# Side-chain preferences at the surface of a DUF6966 domain

A phenylalanine is the only aromatic residue in the largely helical site considered here, on a DUF6966 domain-containing protein from Burkholderiaceae. The binder is a 76-residue miniprotein. All structures and binding effects described here are inferred by computation, not observed in experiments.

Target sequence: MASVKEICSVLIRMSGLLLFCDLEDWACVLIQFANRVEEGCPVVRAEILRLFGGMGSLNDLVLHKDGHVLNDENEVFDALRERLYELIRDQLTLDSENR

Starting binder: RKEFISLINDFAESLSPSYAQRFYMDLKRFTKKSSEEKREELYEELAEIIEESEEDEDDSEELYEKLMEKIREVSQ

The two are predicted to dock like this:
């Protein structure tokens, strides 16, 4: 399905933005998830979805550098984050229906 | 800054996650010690390599090798 490739693409794009803003730990986490999605790990999508909840989650990230919030970078990151959520949610729904 | 965002988008379409991870690690090591101007210059050169790779229809391995060669060249 094309959604696996798109999920990986979104994760890679998010990881690059995080690296730009010196959030190396998060960047590494997202790349590891991208590798697991590409390998077909069945539980990885549920693990990615859990990143959107809780304190200190993916939803709490705001990109900044040198004490300044980066408006353009945040706009791109927010769109990618929303797209990632949509892709993961839709994939889990399809898996449930195909059981 | 906008050039970097464009570069990241191009990477996602041009490299597999494995190659992207290796590239990000090497890029991060280089940029830790570089001035902002030198980082921007590198990003411009990398973007040019990606554009040429699209015209040449390079695969992920060929593109990765070209990008790493540039980084190593600039690092020396």
């Amino acid at each position: 399905m094309a959604s696996v490739k798109e999920i990986c693409s979104v994760l890679i794009r998010m990881s690059g933005l995080l690296l730009f803003c010196d959030l190396e730990d998060w960047a590494c986490v997202l790349i590891q998830f991208a590798n697991r999605v590409e390998e077909g790990c069945p539980v990885v999508r549920a693990e990615i979805l859990r990143l959107f909840g809780g304190m200190g989650s993916l939803n709490d990230l705001v990109l900044h550098k040198d004490g300044h919030v980066l408006n353009d970078e945040n706009e791109v990151f927010d769109a990618l984050r929303e797209r990632l959520y949509e892709l993961i949610r839709d994939q889990l729904t399809l898996d449930s229906e195909n059981r | 800054r906008k050039e970097f965002i464009s570069l990241i988008n191009d990477f996602a379409e041009s490299l597999s996650p494995s190659y992207a991870q290796r590239f990000y690690m090497d890029l991060k090591r280089f940029t830790k010690k570089s001035s902002e101007e030198k980082r921007e210059e590198l990003y411009e050169e990398l973007a040019e390599i990606i554009e040429e790779s699209e015209e040449d229809e390079d695969d992920s391995e060929e593109l990765y090798e070209k990008l790493m060669e540039k980084i190593r060249e600039v690092s020396q």

Each mutant is built from the current lead, the best design so far, and compared with it. Mutations are always in the binder, and the starting design is the first lead.

## The second helix and the amino terminus

Pro17, early in the binder's second helix, nestles against the target's Cys8, Ile12, Ala34, Asn35 and Glu38. Changing Pro17 to Leu is computed to be unfavorable. The mutant has no reliable placement on the target. Leucine keeps the nonpolar character, so the compact shape or backbone restraint of proline may be what matters.

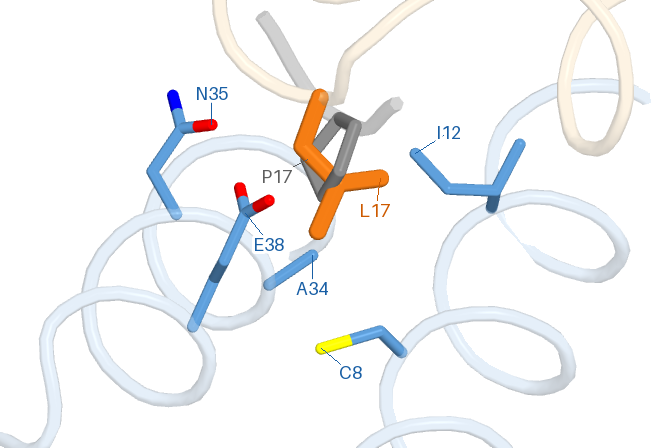
Pro17 to Leu near Cys8, Ile12, Ala34, Asn35 and Glu38, with the old side chain gray, the new one orange and target residues blue. Here and below, any dashes link polar atoms that lie close in one sampled model; the text counts only contacts that most of the models share.

The next mutant combines Ala20 to Glu with Tyr24 to Lys. The alanine touches target Ile12, while the tyrosine covers Ile12, Gly16, Leu19 and Ile31 and hydrogen-bonds to the Ile12 backbone. Predicted binding is weaker, and the pose becomes uncertain. Charges probably suit this nonpolar patch poorly, though neither mutation can be blamed individually.

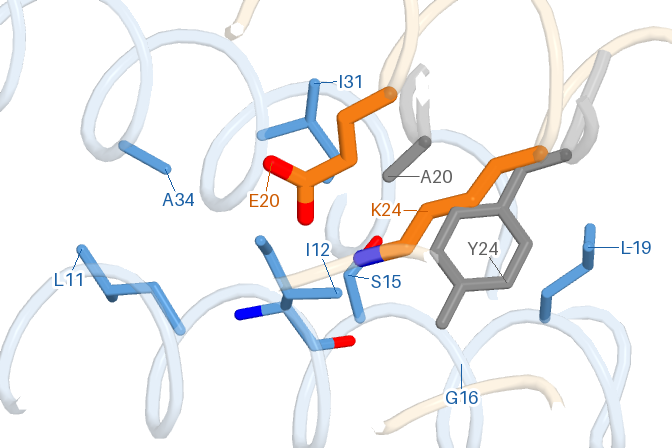
Ala20 to Glu and Tyr24 to Lys, overlaid on the earlier pose near target Ile12, Gly16, Leu19 and Ile31.

Arg1 of the binder lies against target Phe20 and Glu73, forming a salt bridge with the latter. With Arg1 to Tyr, the design is predicted to bind worse. No dependable pose emerges. A rigid aromatic ring may be awkward at this end of the chain, but no contacts are available to confirm it.

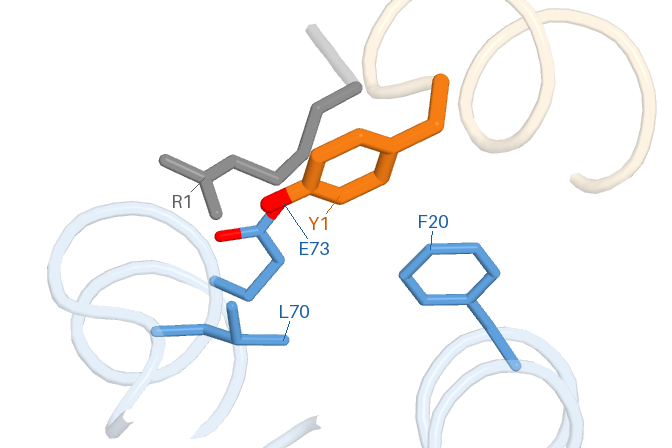
Arg1 to Tyr beside target Phe20, Leu70 and Glu73.

Arg1 to Ser is then combined with Ser16 to Thr and Gln21 to Leu. Besides the arginine's contacts, this involves a serine that grazes target Ile12 and Glu38, and a glutamine that touches Ile31 and hydrogen-bonds to Asn35. The combination is predicted to be damaging, and its placement is unresolved. Leucine cannot reproduce the glutamine's hydrogen bond, but the separate effects are unknown.

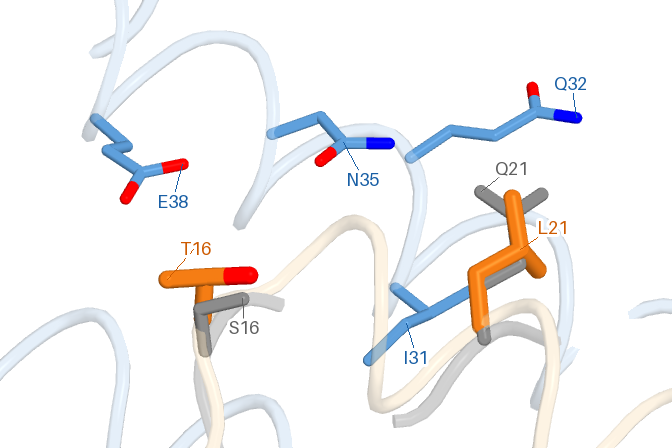
Ser16 to Thr and Gln21 to Leu near target Ile31, Gln32, Asn35 and Glu38.

## The first helix

Binder Asn9 only brushes target Arg13. For Asn9 to Arg, predicted binding is weaker. The model cannot place this mutant with confidence, and repulsion between neighboring arginines is a plausible cause.

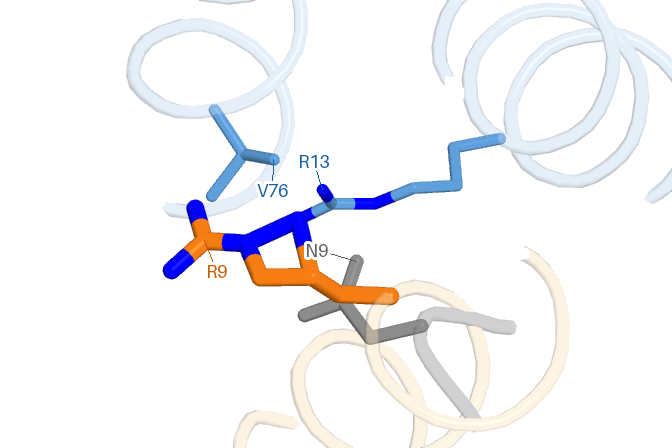
Asn9 to Arg near target Arg13 and Val76.

## The proline contact

Pro17 to Asp replaces the ring held among the target's Cys8, Ile12, Ala34, Asn35 and Glu38. This mutant is predicted to bind worse, and it has no well-defined pose. A carboxylate near nonpolar residues and Glu38 is likely to be costly. Taken with the leucine result, this suggests a preference for proline itself.

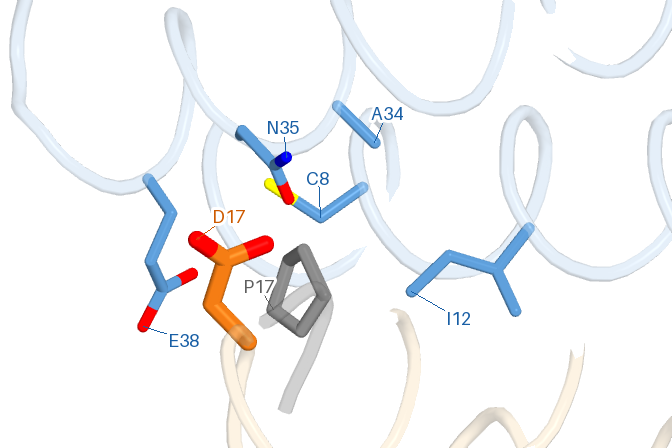
Pro17 to Asp among target Cys8, Ile12, Ala34, Asn35 and Glu38.

## The face from target Ser9 to Phe20

Ala12 to Gly removes a methyl group from a residue touching target Ser9, Ile12 and Arg13. The mutation is computed to be favorable, and the mutant becomes the current lead. Gly12 makes a backbone hydrogen bond to Ser9, perhaps because the helices can now approach more closely. Binder Ile5 also reaches target Asp72, although Pro17 loses target Cys8, and the hydrogen bonds to Asn35 from the Ser18 backbone and Gln21 disappear.

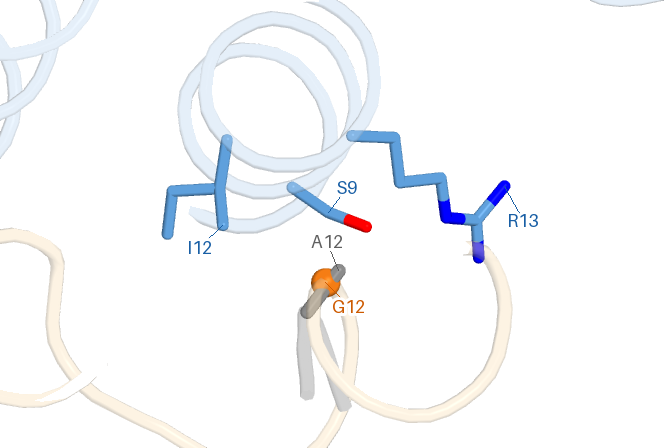
Ala12 to Gly opposite target Ser9, Ile12 and Arg13.

Binder Phe4 rests on target Phe20. With Phe4 to Leu, predicted binding is stronger, and the mutation is carried forward. Leucine retains the contact, while binder Ile8 and Lys28 also meet Phe20 and Asn9 settles against target Arg13. The smaller side chain may give its neighbors room to close around the target's ring.

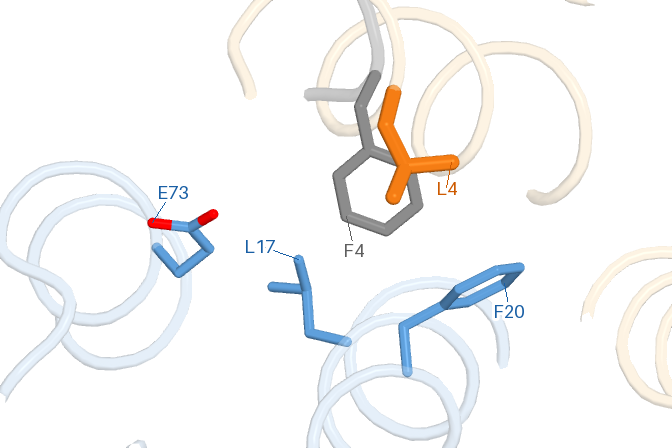
Phe4 to Leu beside target Leu17, Phe20 and Glu73.

Ile8 to His alters a residue now lying across target Arg13, Gly16, Leu17 and Phe20. It is predicted to be severely damaging. Histidine still touches Gly16 and Leu17 and hydrogen-bonds to the Leu17 backbone, but loses Arg13 and Phe20. The salt bridge from binder Glu13 to Arg13 also goes, as does Lys28's contact with Phe20. The new hydrogen bond seems poor compensation for close nonpolar packing.

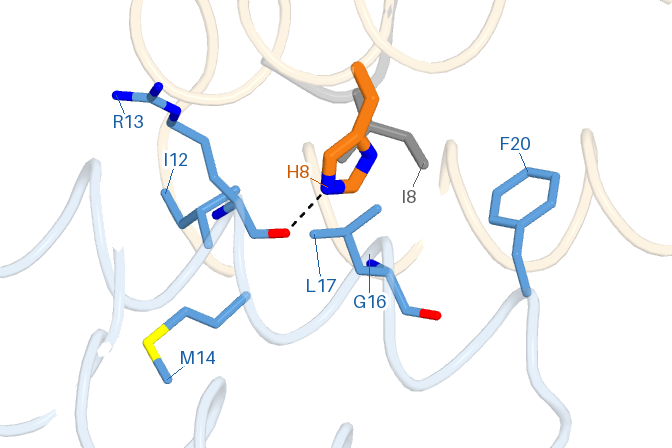
Ile8 to His near target Arg13, Gly16, Leu17 and Phe20.

In the current lead, binder Tyr24 contacts target Ile12, Gly16 and Phe20. Tyr24 to Met is predicted to be advantageous and is retained. Methionine lies against target Ser15 and Gly16, where a flexible, uncharged chain may follow the surface better than a ring. Binder Phe11 gains target Ile12, Pro17 regains Cys8, and Ser18 bonds to Asn35 through its backbone instead of its side chain. Binder Ile8 and Asn9 give up their packing with Phe20 and Arg13, respectively.

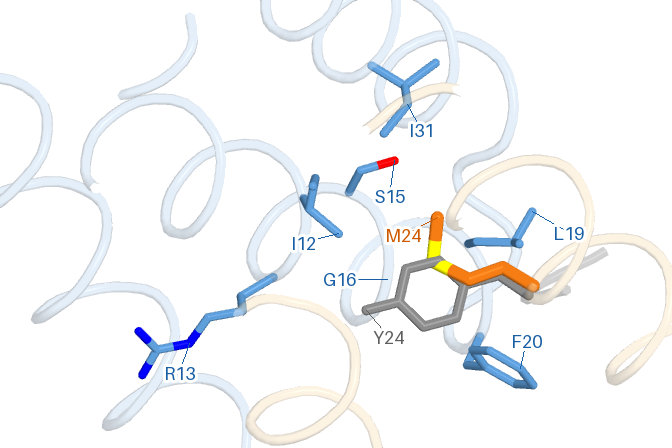
Tyr24 to Met near target Ile12, Ser15, Gly16 and Phe20.

Gly12 to Pro changes the residue whose backbone bonds to target Ser9. The mutant is predicted to bind worse. Pro12 makes no persistent target contact, Pro17 loses target Cys8, and the hydrogen bonds of binder Asn9 and Ser18 rearrange. Proline has no amide hydrogen and tends to distort helices, so it probably obstructs the close approach that glycine allows.

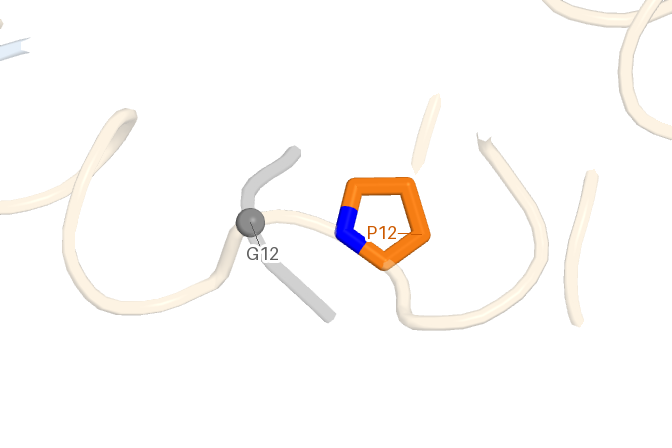
Gly12 to Pro, with the old binder overlaid on the new pose and no target residue near enough to draw.

At this stage, binder Ile8 covers target Arg13, Gly16 and Leu17. Ile8 to Lys is computed to be strongly unfavorable, and no trustworthy pose is found. Lysine would bring a positive charge close to Arg13. As with histidine, a polar group appears ill suited to this position.

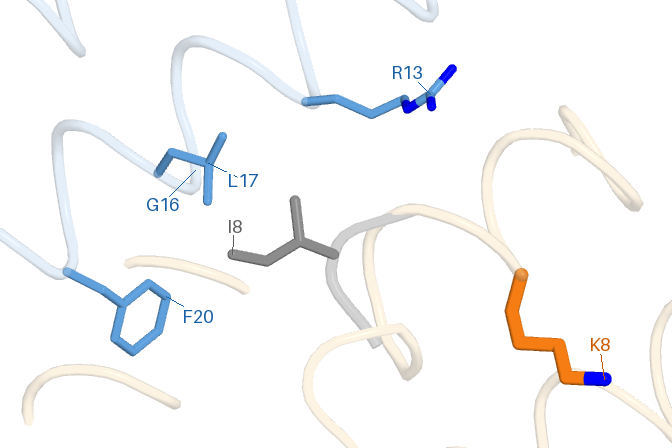
Ile8 to Lys, overlaid on the earlier pose near target Arg13, Gly16, Leu17 and Phe20.

## The margins of the interface

Binder Lys2 makes only glancing contact with target Asp72. Lys2 to Arg is predicted to be tolerated, with essentially no change, and is not adopted. Arginine keeps the charge and remains just as peripheral.

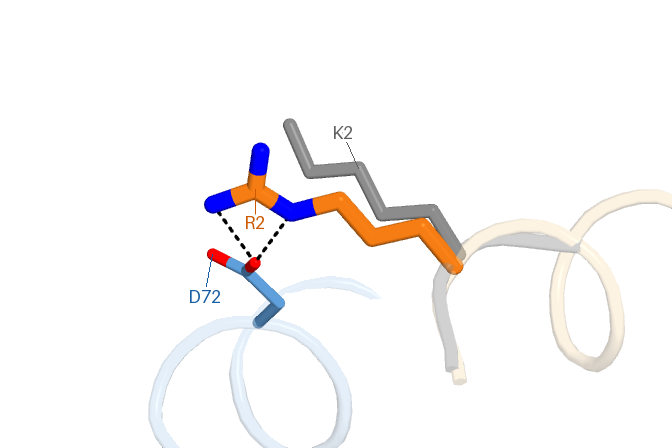
Lys2 to Arg beside target Asp72.

Lys2 to Phe removes the charge from that same marginal contact with target Asp72. Predicted binding is about the same, so the current lead stands. Phenylalanine also only skims the aspartate, suggesting that this position contributes little.

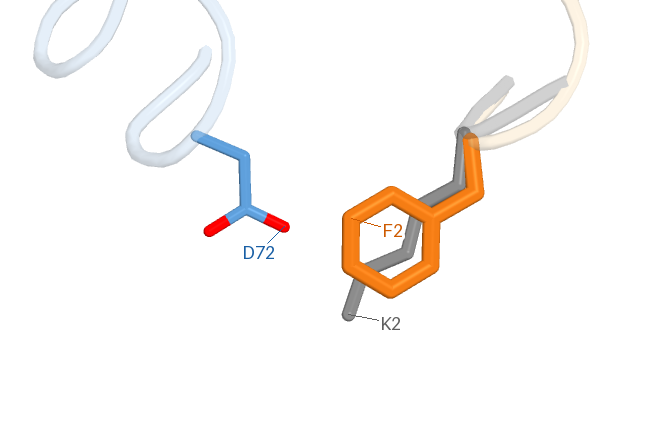
Lys2 to Phe beside target Asp72.

Binder Lys28 runs along target Leu19 and Phe20, hydrogen-bonds to the Leu19 backbone and forms salt bridges with Asp22 and Glu24. After Lys28 to Leu, the design is predicted to bind far worse. Its position on the target is uncertain. Leucine can offer nonpolar contact, but lacks the charged tip that probably anchors this edge.

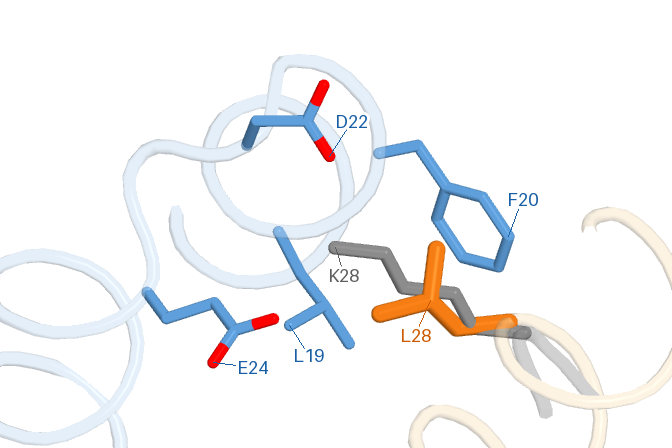
Lys28 to Leu, overlaid on the earlier pose near target Leu19, Phe20, Asp22 and Glu24.

Phe11 to Ile is paired with Ser16 to Arg. The phenylalanine leans on target Ile12, and the serine, in a binder loop, lightly touches Ile12 and Glu38. Predicted binding is stronger, and both mutations enter the current lead. Arg16 lies against target Glu38 and forms a salt bridge with it, while Ile11 scarcely reaches Ile12. Binder Met24 and Met25 lose target Ser15 and Leu19, respectively. The salt bridge is a plausible source of the gain, though neither mutation is tested alone.

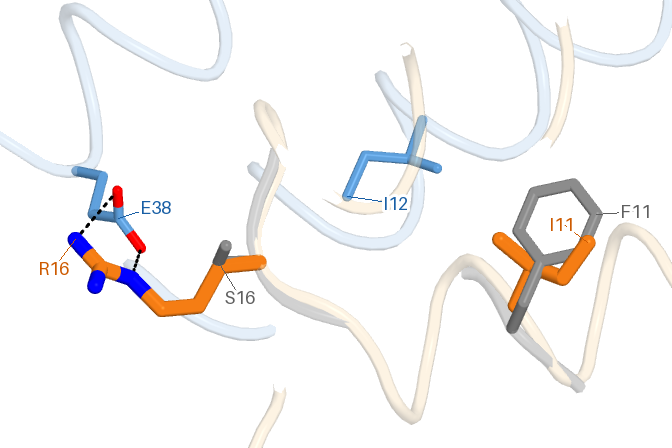
Phe11 to Ile and Ser16 to Arg near target Ile12 and Glu38.

Another mutant combines Arg1 to Ser, Lys2 to Arg and Gln21 to Asn. Beforehand, Arg1 forms a salt bridge with target Glu73, Lys2 grazes Asp72 and Gln21 touches Ile31. The set is computed to be favorable and is kept. Ser1 makes a backbone hydrogen bond to Glu73, while Arg2 and Asn21 preserve their predecessors' contacts. These small differences do not clearly explain the gain. Ser1 also appears in an earlier mutant predicted to bind worse, so accompanying mutations or the background seem to matter.

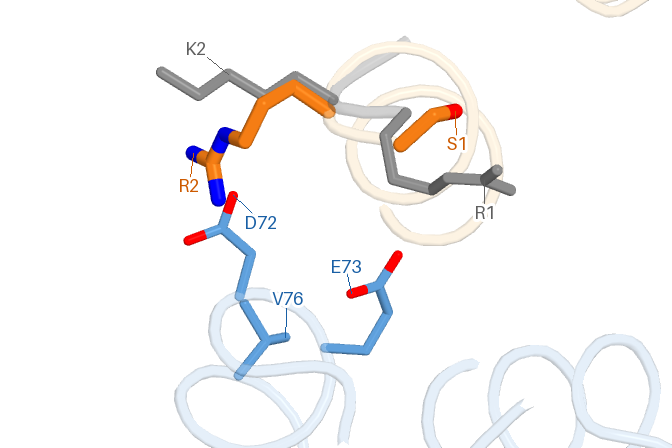
Arg1 to Ser and Lys2 to Arg near target Asp72, Glu73 and Val76.

## The assembled interface

This last mutant is the best design overall. It is predicted to bind far better than the starting design, with a confidently modelled interface, and its new residues are Ser1, Arg2, Leu4, Ile11, Gly12, Arg16, Asn21 and Met24.

Final binder: SRELISLINDIGESLRPSYANRFMMDLKRFTKKSSEEKREELYEELAEIIEESEEDEDDSEELYEKLMEKIREVSQ

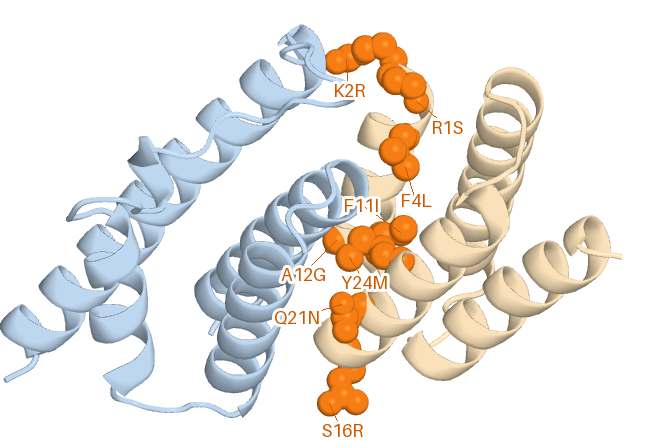
The final complex, with the target pale blue, the binder pale orange and side chains that differ from the start shown as orange spheres.

The predictions favor a closely fitted, mostly nonpolar center. On the binder's first helix, this means leucine at position 4 against target Phe20, isoleucine at 8 across Arg13, Gly16 and Leu17, and glycine at 12 beside Ser9. On the second, it means proline at 17 among the target's Cys8, Ile12, Ala34, Asn35 and Glu38, and flexible methionine at 24 over Gly16. Binder Ile5, Ala20 and Leu27 add packing, although none is varied alone.

Around this center, the predictions favor complementary charge, most clearly binder Lys28 facing target Asp22 and Glu24. Binder Glu13 pairs with target Arg13 and binder Arg16 with target Glu38, though their individual contributions are untested. Position 2 accepts quite different side chains, and position 1 need not keep its salt bridge.

The predictions argue against polar or charged side chains at binder position 8, arginine at 9, proline at 12, tyrosine at 1, replacing Pro17, charging positions 20 and 24 together, and removing the charge of Lys28.